Client: What chemical problem does this site on holo-[acyl-carrier-protein] synthase from Actinomycetes pose for a binder?

Consultant: It mixes oily and aromatic side chains with many acidic ones, across helices, a strand and glycine-containing loops. A binder has to cover the nonpolar surface while accommodating the charges beside it. All structures and effects on binding discussed here are computed, not measured.

Client: The target sequence is: MNASLLRVGVDMVNIRELANMLETSETTFLDSCWTEAEQTYCAGSVPRLAARWAAKEAAMKALGHGLGEVDPLDIEVQAVEGEAPTLHLRASAAAYAAEAEINSLALSLTHETDFALAFVVALGAGAISESPAQTAVRLAVTDGFPTREPGSTTTPLVTP

The starting design, a 66-residue minibinder, is: SRRERFFRLLRKFARVVEENMGDDGLSSEELRRLAERFAAENVEDEKEQRELVAIFVYLFERILRQ

Modelled complex:
């Protein structure tokens, strides 16, 4: 039984495939899977929408609960100009995070011409009952990381 | 609301996929047929049916490929 849990999720979204899907579904897919705030921020930019979808899927992977269990609208990417984007979980997503004893989530987003990518790290508190190997890993992680430069993984790159 | 209805349908369809997935998974053709049957059974408006089929095939093909 682990005293600390580190969970990760990564997802990649083909921007052209998403653009085609959004056109085919008129407003149904957009309105059902992106919050009003996300739509306002993205302002019709398919790369930005793709990054948000990748973030929702990455978050679901980190939670260990996917489509059909977690409402995509319950995972919101929040962005303020000049700041790193963050994840806000509510309702179904928040419930699963609580069940998994997850205390914090970190998000990094990027996109290129063809693909958007999101990476989510979830960290949780657990019972203190770890093997000697698990103890060694925990100590190495705590002791071995260098001081990070500005622009660490919690400061994602978001381009228009 | 429309958004809550969408998730309710998504939740139902996810169960249909699980119930019909064998050890070998589902082909894209099988997934589309399941989505078409599901939409016809759960949605009256034909345009809405086509939209749901497109969305559900997109979402679950990505998952099944992973």
């Amino acid at each position: 039984m682990n005293a600390s849990l580190l969970r990760v999720g990564v997802d990649m979204v083909n921007i052209r495939e998403l653009a085609n899907m959004l056109e085919t579904s008129e407003t149904t897919f957009l309105d059902s899977c992106w919050t009003e705030a996300e739509q306002t921020y993205c302002a019709g930019s398919v790369p930005r929408l793709a990054a948000r979808w990748a973030a929702k899927e990455a978050a679901m992977k980190a939670l260990g609960h996917g489509l059909g269990e977690v409402d995509p609208l319950d995972i919101e990417v929040q962005a303020v100009e000049g700041e790193a984007p963050t994840l806000h979980l509510r309702a179904s997503a928040a419930a699963y995070a609580a069940e998994a004893e997850i205390n914090s989530l970190a998000l990094s987003l990027t996109h290129e011409t063809d693909f958007a990518l999101a990476f989510v790290v979830a960290l949780g508190a657990g019972a203190i009952s770890e093997s000697p190997a698990q103890t060694a890993v925990r100590l190495a992680v705590t002791d071995g990381f260098p001081t990070r430069e500005p622009g660490s993984t919690t400061t994602p790159l978001v381009t228009p | 609301s429309r958004r809550e209805r969408f998730f309710r349908l998504l939740r139902k369809f996810a169960r249909v996929v699980e119930e019909n997935m064998g050890d070998d998974g589902l082909s894209s053709e099988e997934l589309r047929r399941l989505a078409e049957r599901f939409a016809a059974e759960n949605v009256e408006d034909e345009k809405e049916q086509r939209e749901l089929v497109a969305i559900f095939v997109y979402l679950f093909e990505r998952i099944l490929r992973q």

It meets the target mainly through helices 1 and 3. In helix 3, binder Ile55 rests against target Met21, Ser25, Thr28 and Phe29. What does Ile55Tyr do?

Consultant: Predicted affinity falls sharply, and the starting design remains the running best. The candidate has no reliably modelled binding position, so its contacts are unknown. Tyrosine may simply be too large here.

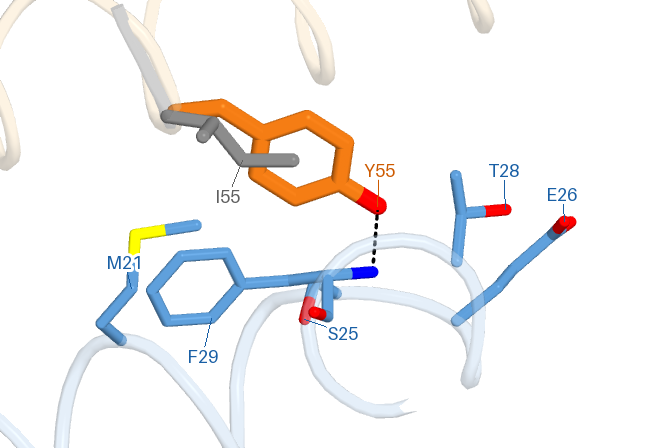
Ile55Tyr near target Met21, Ser25, Thr28 and Phe29, with the old side chain gray, the new one orange and target residues blue. Throughout, dashed lines are the polar contacts of just the one model drawn; only those that persist from model to model count as bonds in the text.

Client: Binder Ile63, late in helix 3, touches target Leu67. What about Ile63Trp?

Consultant: Predicted affinity rises, making this the running best. Tryptophan keeps Leu67 and reaches target Glu57, Met60, Lys61 and Gly66. Binder Phe60 also takes up contact with Leu67 as binder Leu59 gives it up. The broad indole ring probably covers surface that isoleucine cannot reach.

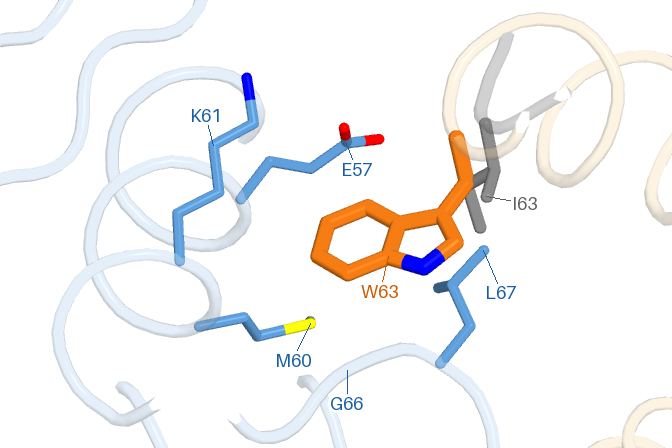
Ile63Trp with target Glu57, Met60, Lys61, Gly66 and Leu67.

Client: In helix 1, binder Phe7 lies on the target loop at Gly68, Val70 and Asp71. How does Phe7Arg fare?

Consultant: It lowers predicted affinity, so Phe7 stays. Arginine forms salt bridges with target Asp71 and Asp74 but leaves Gly68 and Val70. Those ion pairs, probably exposed to water, seem not to repay the lost ring packing.

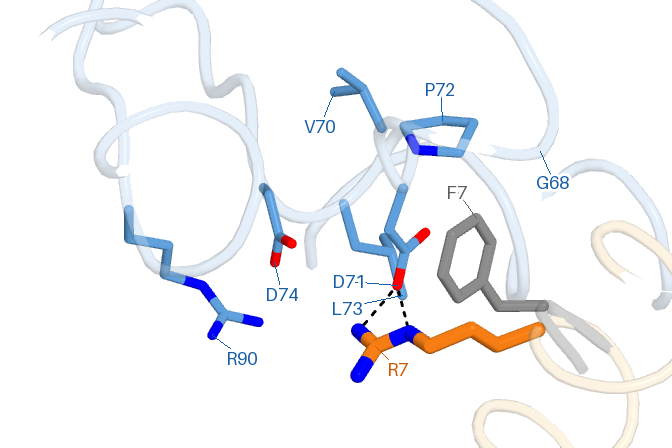
Phe7Arg with target Gly68, Val70, Asp71 and Asp74.

Client: The binder's terminal Gln66 leans on target Lys61 and hydrogen-bonds to it. And Gln66Asn?

Consultant: Predicted affinity holds about level, and glutamine is retained. The shorter amide bonds to target Asp11 instead, apparently an even trade of polar partners.

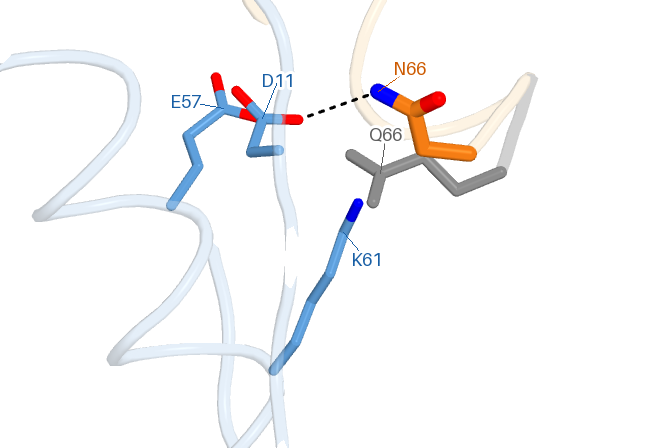
Gln66Asn with target Asp11, Glu57 and Lys61.

Client: Binder Arg11, in helix 1, touches target Gly68. What happens with Arg11Gln?

Consultant: There is little change in predicted affinity, so the running best stands. Glutamine touches the same glycine, suggesting that this contact needs no positive charge.

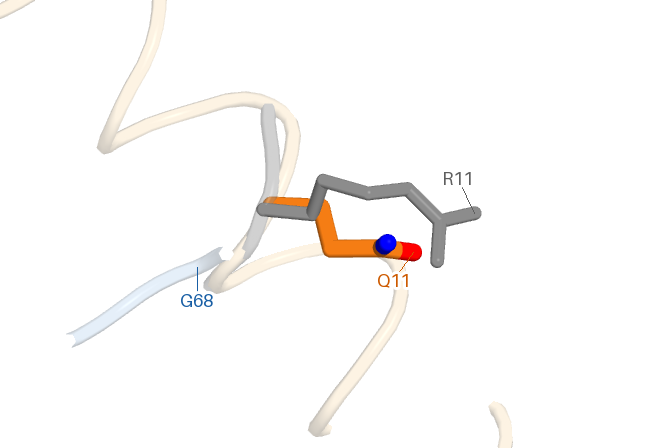
Arg11Gln beside target Gly68.

Client: Binder Glu51, in helix 3, touches target Ser25, hydrogen-bonds to Thr28 and sits near the like-charged Glu26. What does Glu51Met do?

Consultant: It leaves predicted affinity about the same and is not kept. Methionine lies against target Ser25 and Glu26 but misses Thr28. Relief from repulsion may be offset by the lost hydrogen bond.

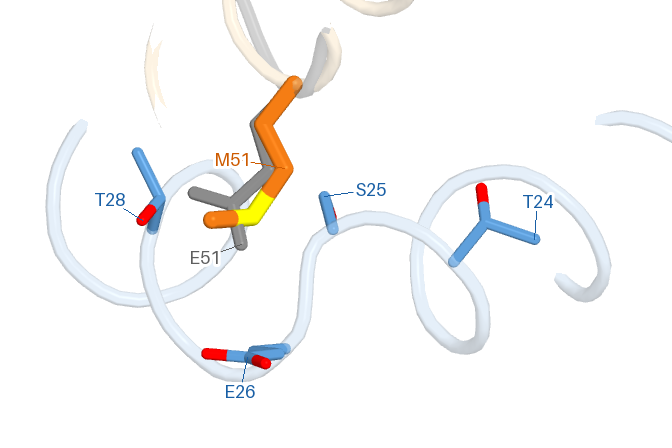
Glu51Met with target Ser25, Glu26 and Thr28.

Client: Binder Leu10, in helix 1, only grazes target Gly68 and Pro72. How about Leu10Phe?

Consultant: Predicted affinity falls steeply, and leucine stays. The ring reaches target Leu67, and binder Phe7 gains Pro72, but Phe7 loses Gly68 and binder Phe6 loses target Cys33. The added bulk may shift how helix 1 sits.

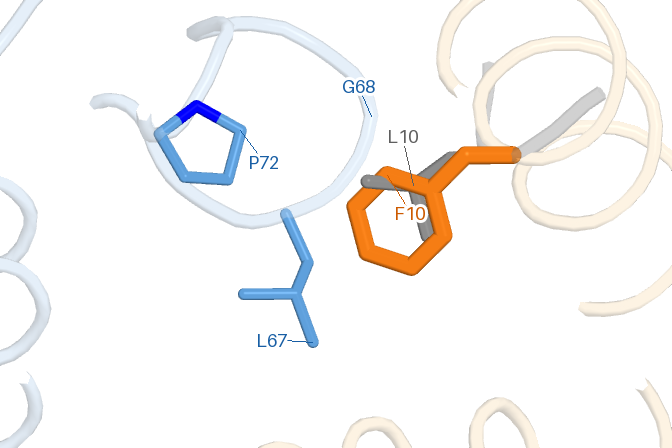
Leu10Phe with target Leu67, Gly68 and Pro72.

Client: Binder Phe6 sits against target Ser32 and Cys33. What comes of Phe6Tyr?

Consultant: A fall in predicted affinity, so it is dropped. Tyrosine keeps only Ser32. Its hydroxyl finds no hydrogen-bond partner on the target and may keep the ring from settling against Cys33.

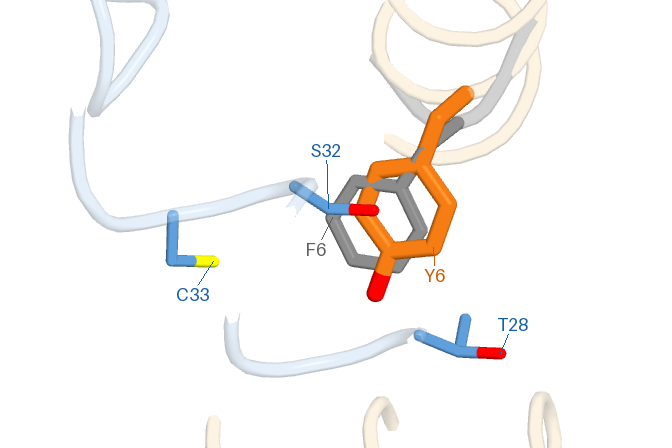
Phe6Tyr with target Thr28, Ser32 and Cys33.

Client: Back to binder Glu51, beside target Ser25, Glu26 and Thr28. What about Glu51Ile?

Consultant: Predicted affinity rises, and the running best now carries Glu51Ile + Ile63Trp. Isoleucine nestles against Ser25, Glu26 and Thr28. Methionine also removes the charge without a gain, so the advantage likely depends on a compact, branched shape that maintains contact with Thr28.

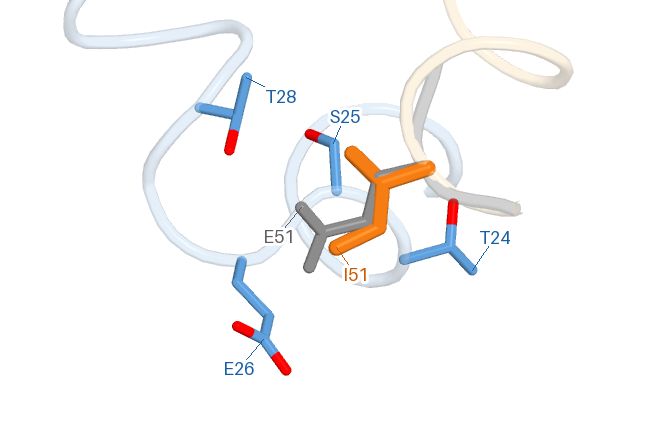
Glu51Ile with target Ser25, Glu26 and Thr28.

Client: Binder Arg62, in helix 3, forms salt bridges with target Asp11 and Glu57 and hydrogen-bonds to the Met12 backbone. How does Arg62Ile compare?

Consultant: Predicted affinity falls, and arginine is retained. Isoleucine makes no lasting contact with the target, and binder Tyr58 loses target Leu18. This acidic spot appears to need arginine's reach, charge and hydrogen-bond donors.

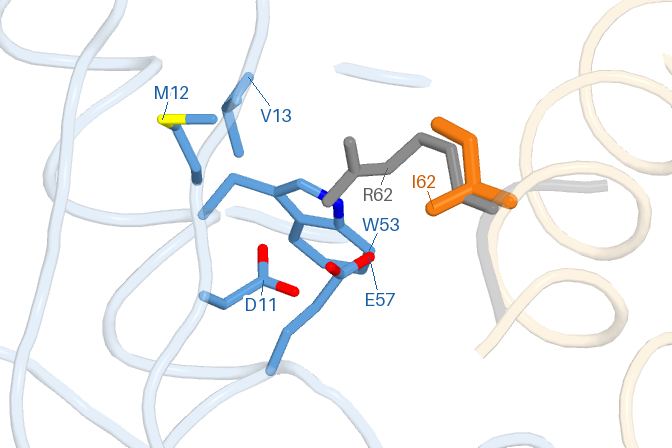
Arg62Ile with target Asp11, Met12 and Glu57.

Client: Binder Ile55 still contacts target Met21, Ser25, Thr28 and Phe29. And Ile55Leu?

Consultant: Predicted affinity hardly moves, so isoleucine stays. Leucine holds only Met21 and Phe29. Binder Phe6 trades target Cys33 for Thr28, and binder Ala54 leaves Met21. Covering the oily Met21 and Phe29 with a side chain of this size may be what matters most.

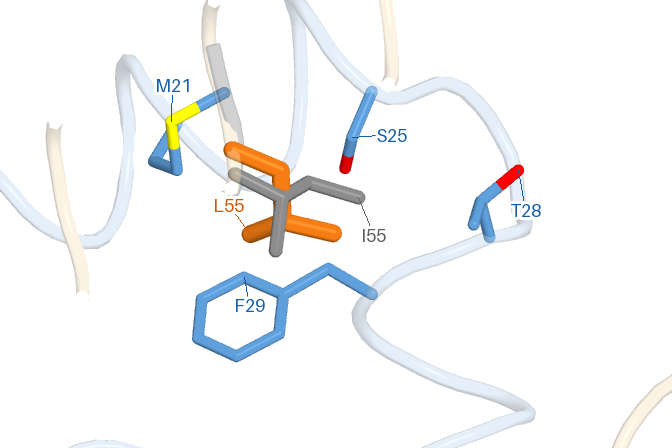
Ile55Leu with target Met21, Ser25, Thr28 and Phe29.

Client: What does Phe6Met do to the binder's contact with target Ser32 and Cys33?

Consultant: The candidate's predicted affinity falls, and it is set aside. Methionine keeps only Ser32, though binder Phe7 gains target Glu69. Since tyrosine also fares worse, a plain phenyl ring seems to fit best. Losing Cys33 may not be the whole reason, as Ile55Leu loses that contact without cost.

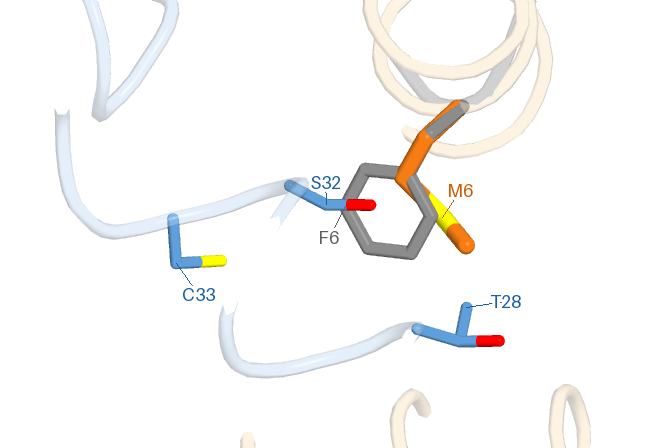
Phe6Met with target Thr28, Ser32 and Cys33.

Client: Binder Leu59, in helix 3, meets target Phe29 and Trp53. What is the effect of Leu59Arg?

Consultant: A large fall in predicted affinity, leaving the running best as it is. Arginine keeps both aromatic neighbours and adds target Leu67, while contacts shift at binder Phe6, Leu10 and Lys47. It forms no salt bridge with the target, so the likely cost is burying an unpaired charge.

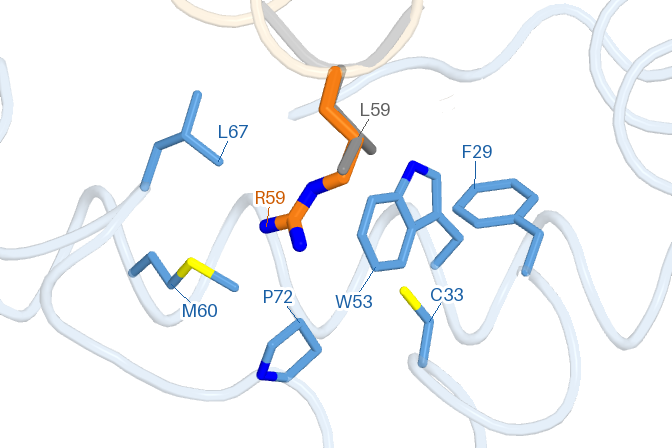
Leu59Arg with target Phe29, Trp53 and Leu67.

Client: And Leu59Glu, at that same binder position against target Phe29 and Trp53?

Consultant: Predicted affinity falls here too, though less severely, and leucine stays. Glutamate also touches Phe29, Trp53 and Leu67. These nonpolar surroundings seem to penalize charge of either sign.

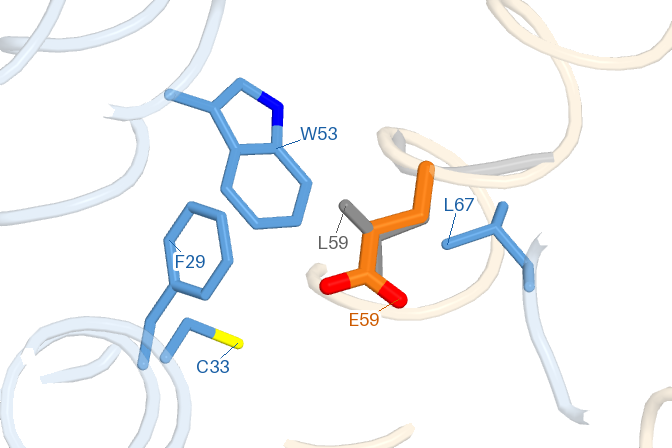
Leu59Glu with target Phe29, Trp53 and Leu67.

Client: Binder Tyr58, in helix 3, covers target Leu18, Met21 and Phe29. How does Tyr58Glu fare?

Consultant: Predicted affinity falls a long way, so tyrosine is kept. Glutamate retains only Met21 and comes near the like-charged target Glu17, while binder Ala54 and Ile55 both lose Met21. Lost packing and repulsion probably act together.

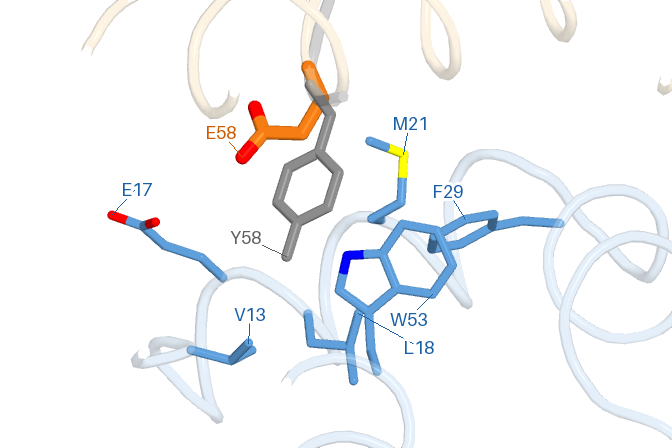
Tyr58Glu with target Glu17, Leu18, Met21 and Phe29.

Client: Binder Phe7 remains on target Gly68, Val70 and Asp71. What about Phe7Met?

Consultant: The mutation lowers predicted affinity and is not carried forward. Methionine touches Asp71 and Pro72 but leaves Gly68 and Val70, and binder Trp63 loses target Met60. As with arginine, a flexible chain seems a poor substitute for a flat ring on this loop.

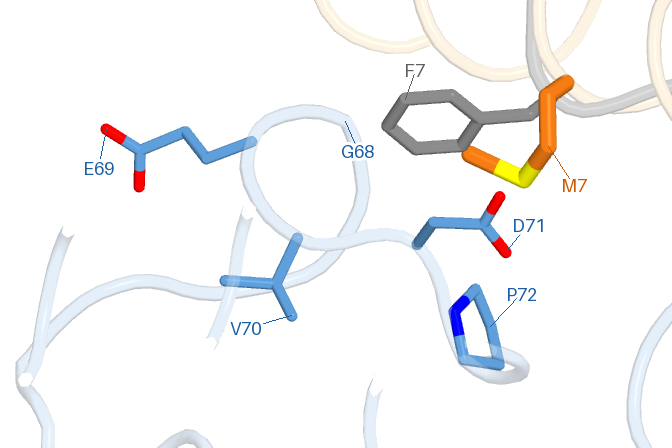
Phe7Met with target Gly68, Val70, Asp71 and Pro72.

Client: What happens if Leu59Tyr replaces the binder leucine facing target Phe29 and Trp53?

Consultant: Predicted affinity falls, and Leu59 remains. Tyrosine keeps Trp53 and reaches target Leu67 and Pro72 but loses Phe29, while binder Tyr58 gains Trp53. With both charged variants also worse, this position appears to suit a moderately sized, wholly nonpolar side chain.

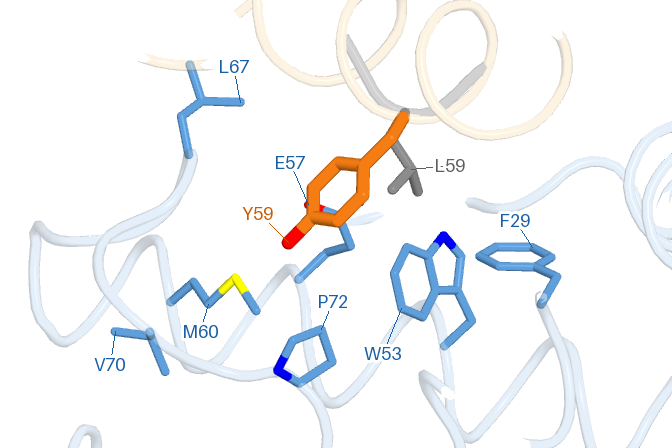
Leu59Tyr with target Phe29, Trp53, Leu67 and Pro72.

Client: And Phe7Tyr, where the binder's ring lies over target Gly68, Val70 and Asp71?

Consultant: Predicted affinity is essentially unchanged, so phenylalanine stays. Tyrosine keeps Val70 and Asp71, leaves Gly68 and hydrogen-bonds to the target Glu69 backbone, while binder Leu10 settles against Pro72. The aromatic ring seems to be the important feature, with the hydroxyl bringing no net gain.

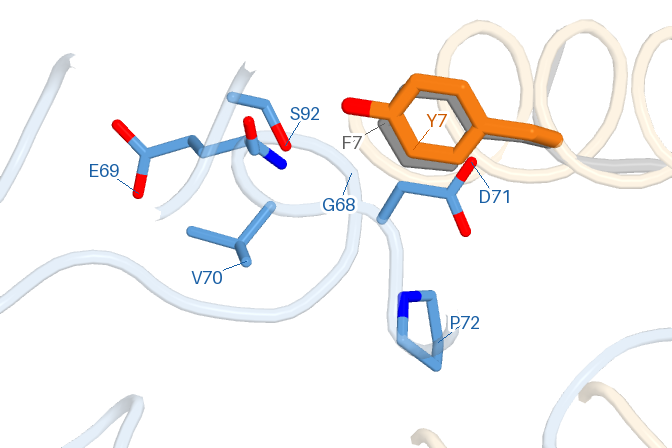
Phe7Tyr with target Gly68, Glu69, Val70 and Asp71.

Client: Which design comes out best overall?

Consultant: The one carrying Glu51Ile + Ile63Trp. Its interface is confidently modelled, and its predicted affinity is far above that of the start. Its sequence is: SRRERFFRLLRKFARVVEENMGDDGLSSEELRRLAERFAAENVEDEKEQRILVAIFVYLFERWLRQ

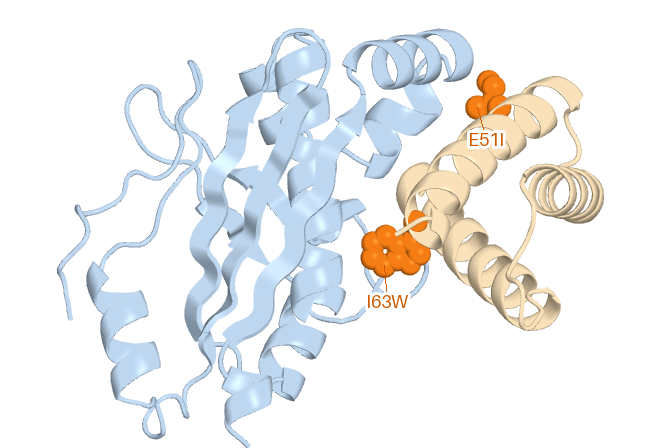
The whole final complex, with the target pale blue, the binder pale orange and the side chains of Glu51Ile + Ile63Trp as orange spheres.

Client: So what does this target want from a binder?

Consultant: The predictions favor a nonpolar face on binder helix 3: isoleucine or leucine at 55, tyrosine at 58 and leucine at 59, together covering target Leu18, Met21, Phe29 and Trp53. On either side, they favor a branched isoleucine at 51 against target Ser25, Glu26 and Thr28, and a broad tryptophan at 63 over target Met60, Lys61, Gly66 and Leu67. Binder Arg62 supplies the charge that pairs with target Asp11 and Glu57.

In binder helix 1, they favor phenylalanine at 6, against target Ser32 and Cys33, and phenylalanine or tyrosine at 7, on the loop around target Val70. Binder positions 11 and 66 tolerate the polar swaps tried.

They disfavor large rings at binder positions 10, 55 and 59, charge at 59, an acid at 58, a hydroxyl on the ring at 6, flexible chains at 6 or 7, and loss of the arginine at 62.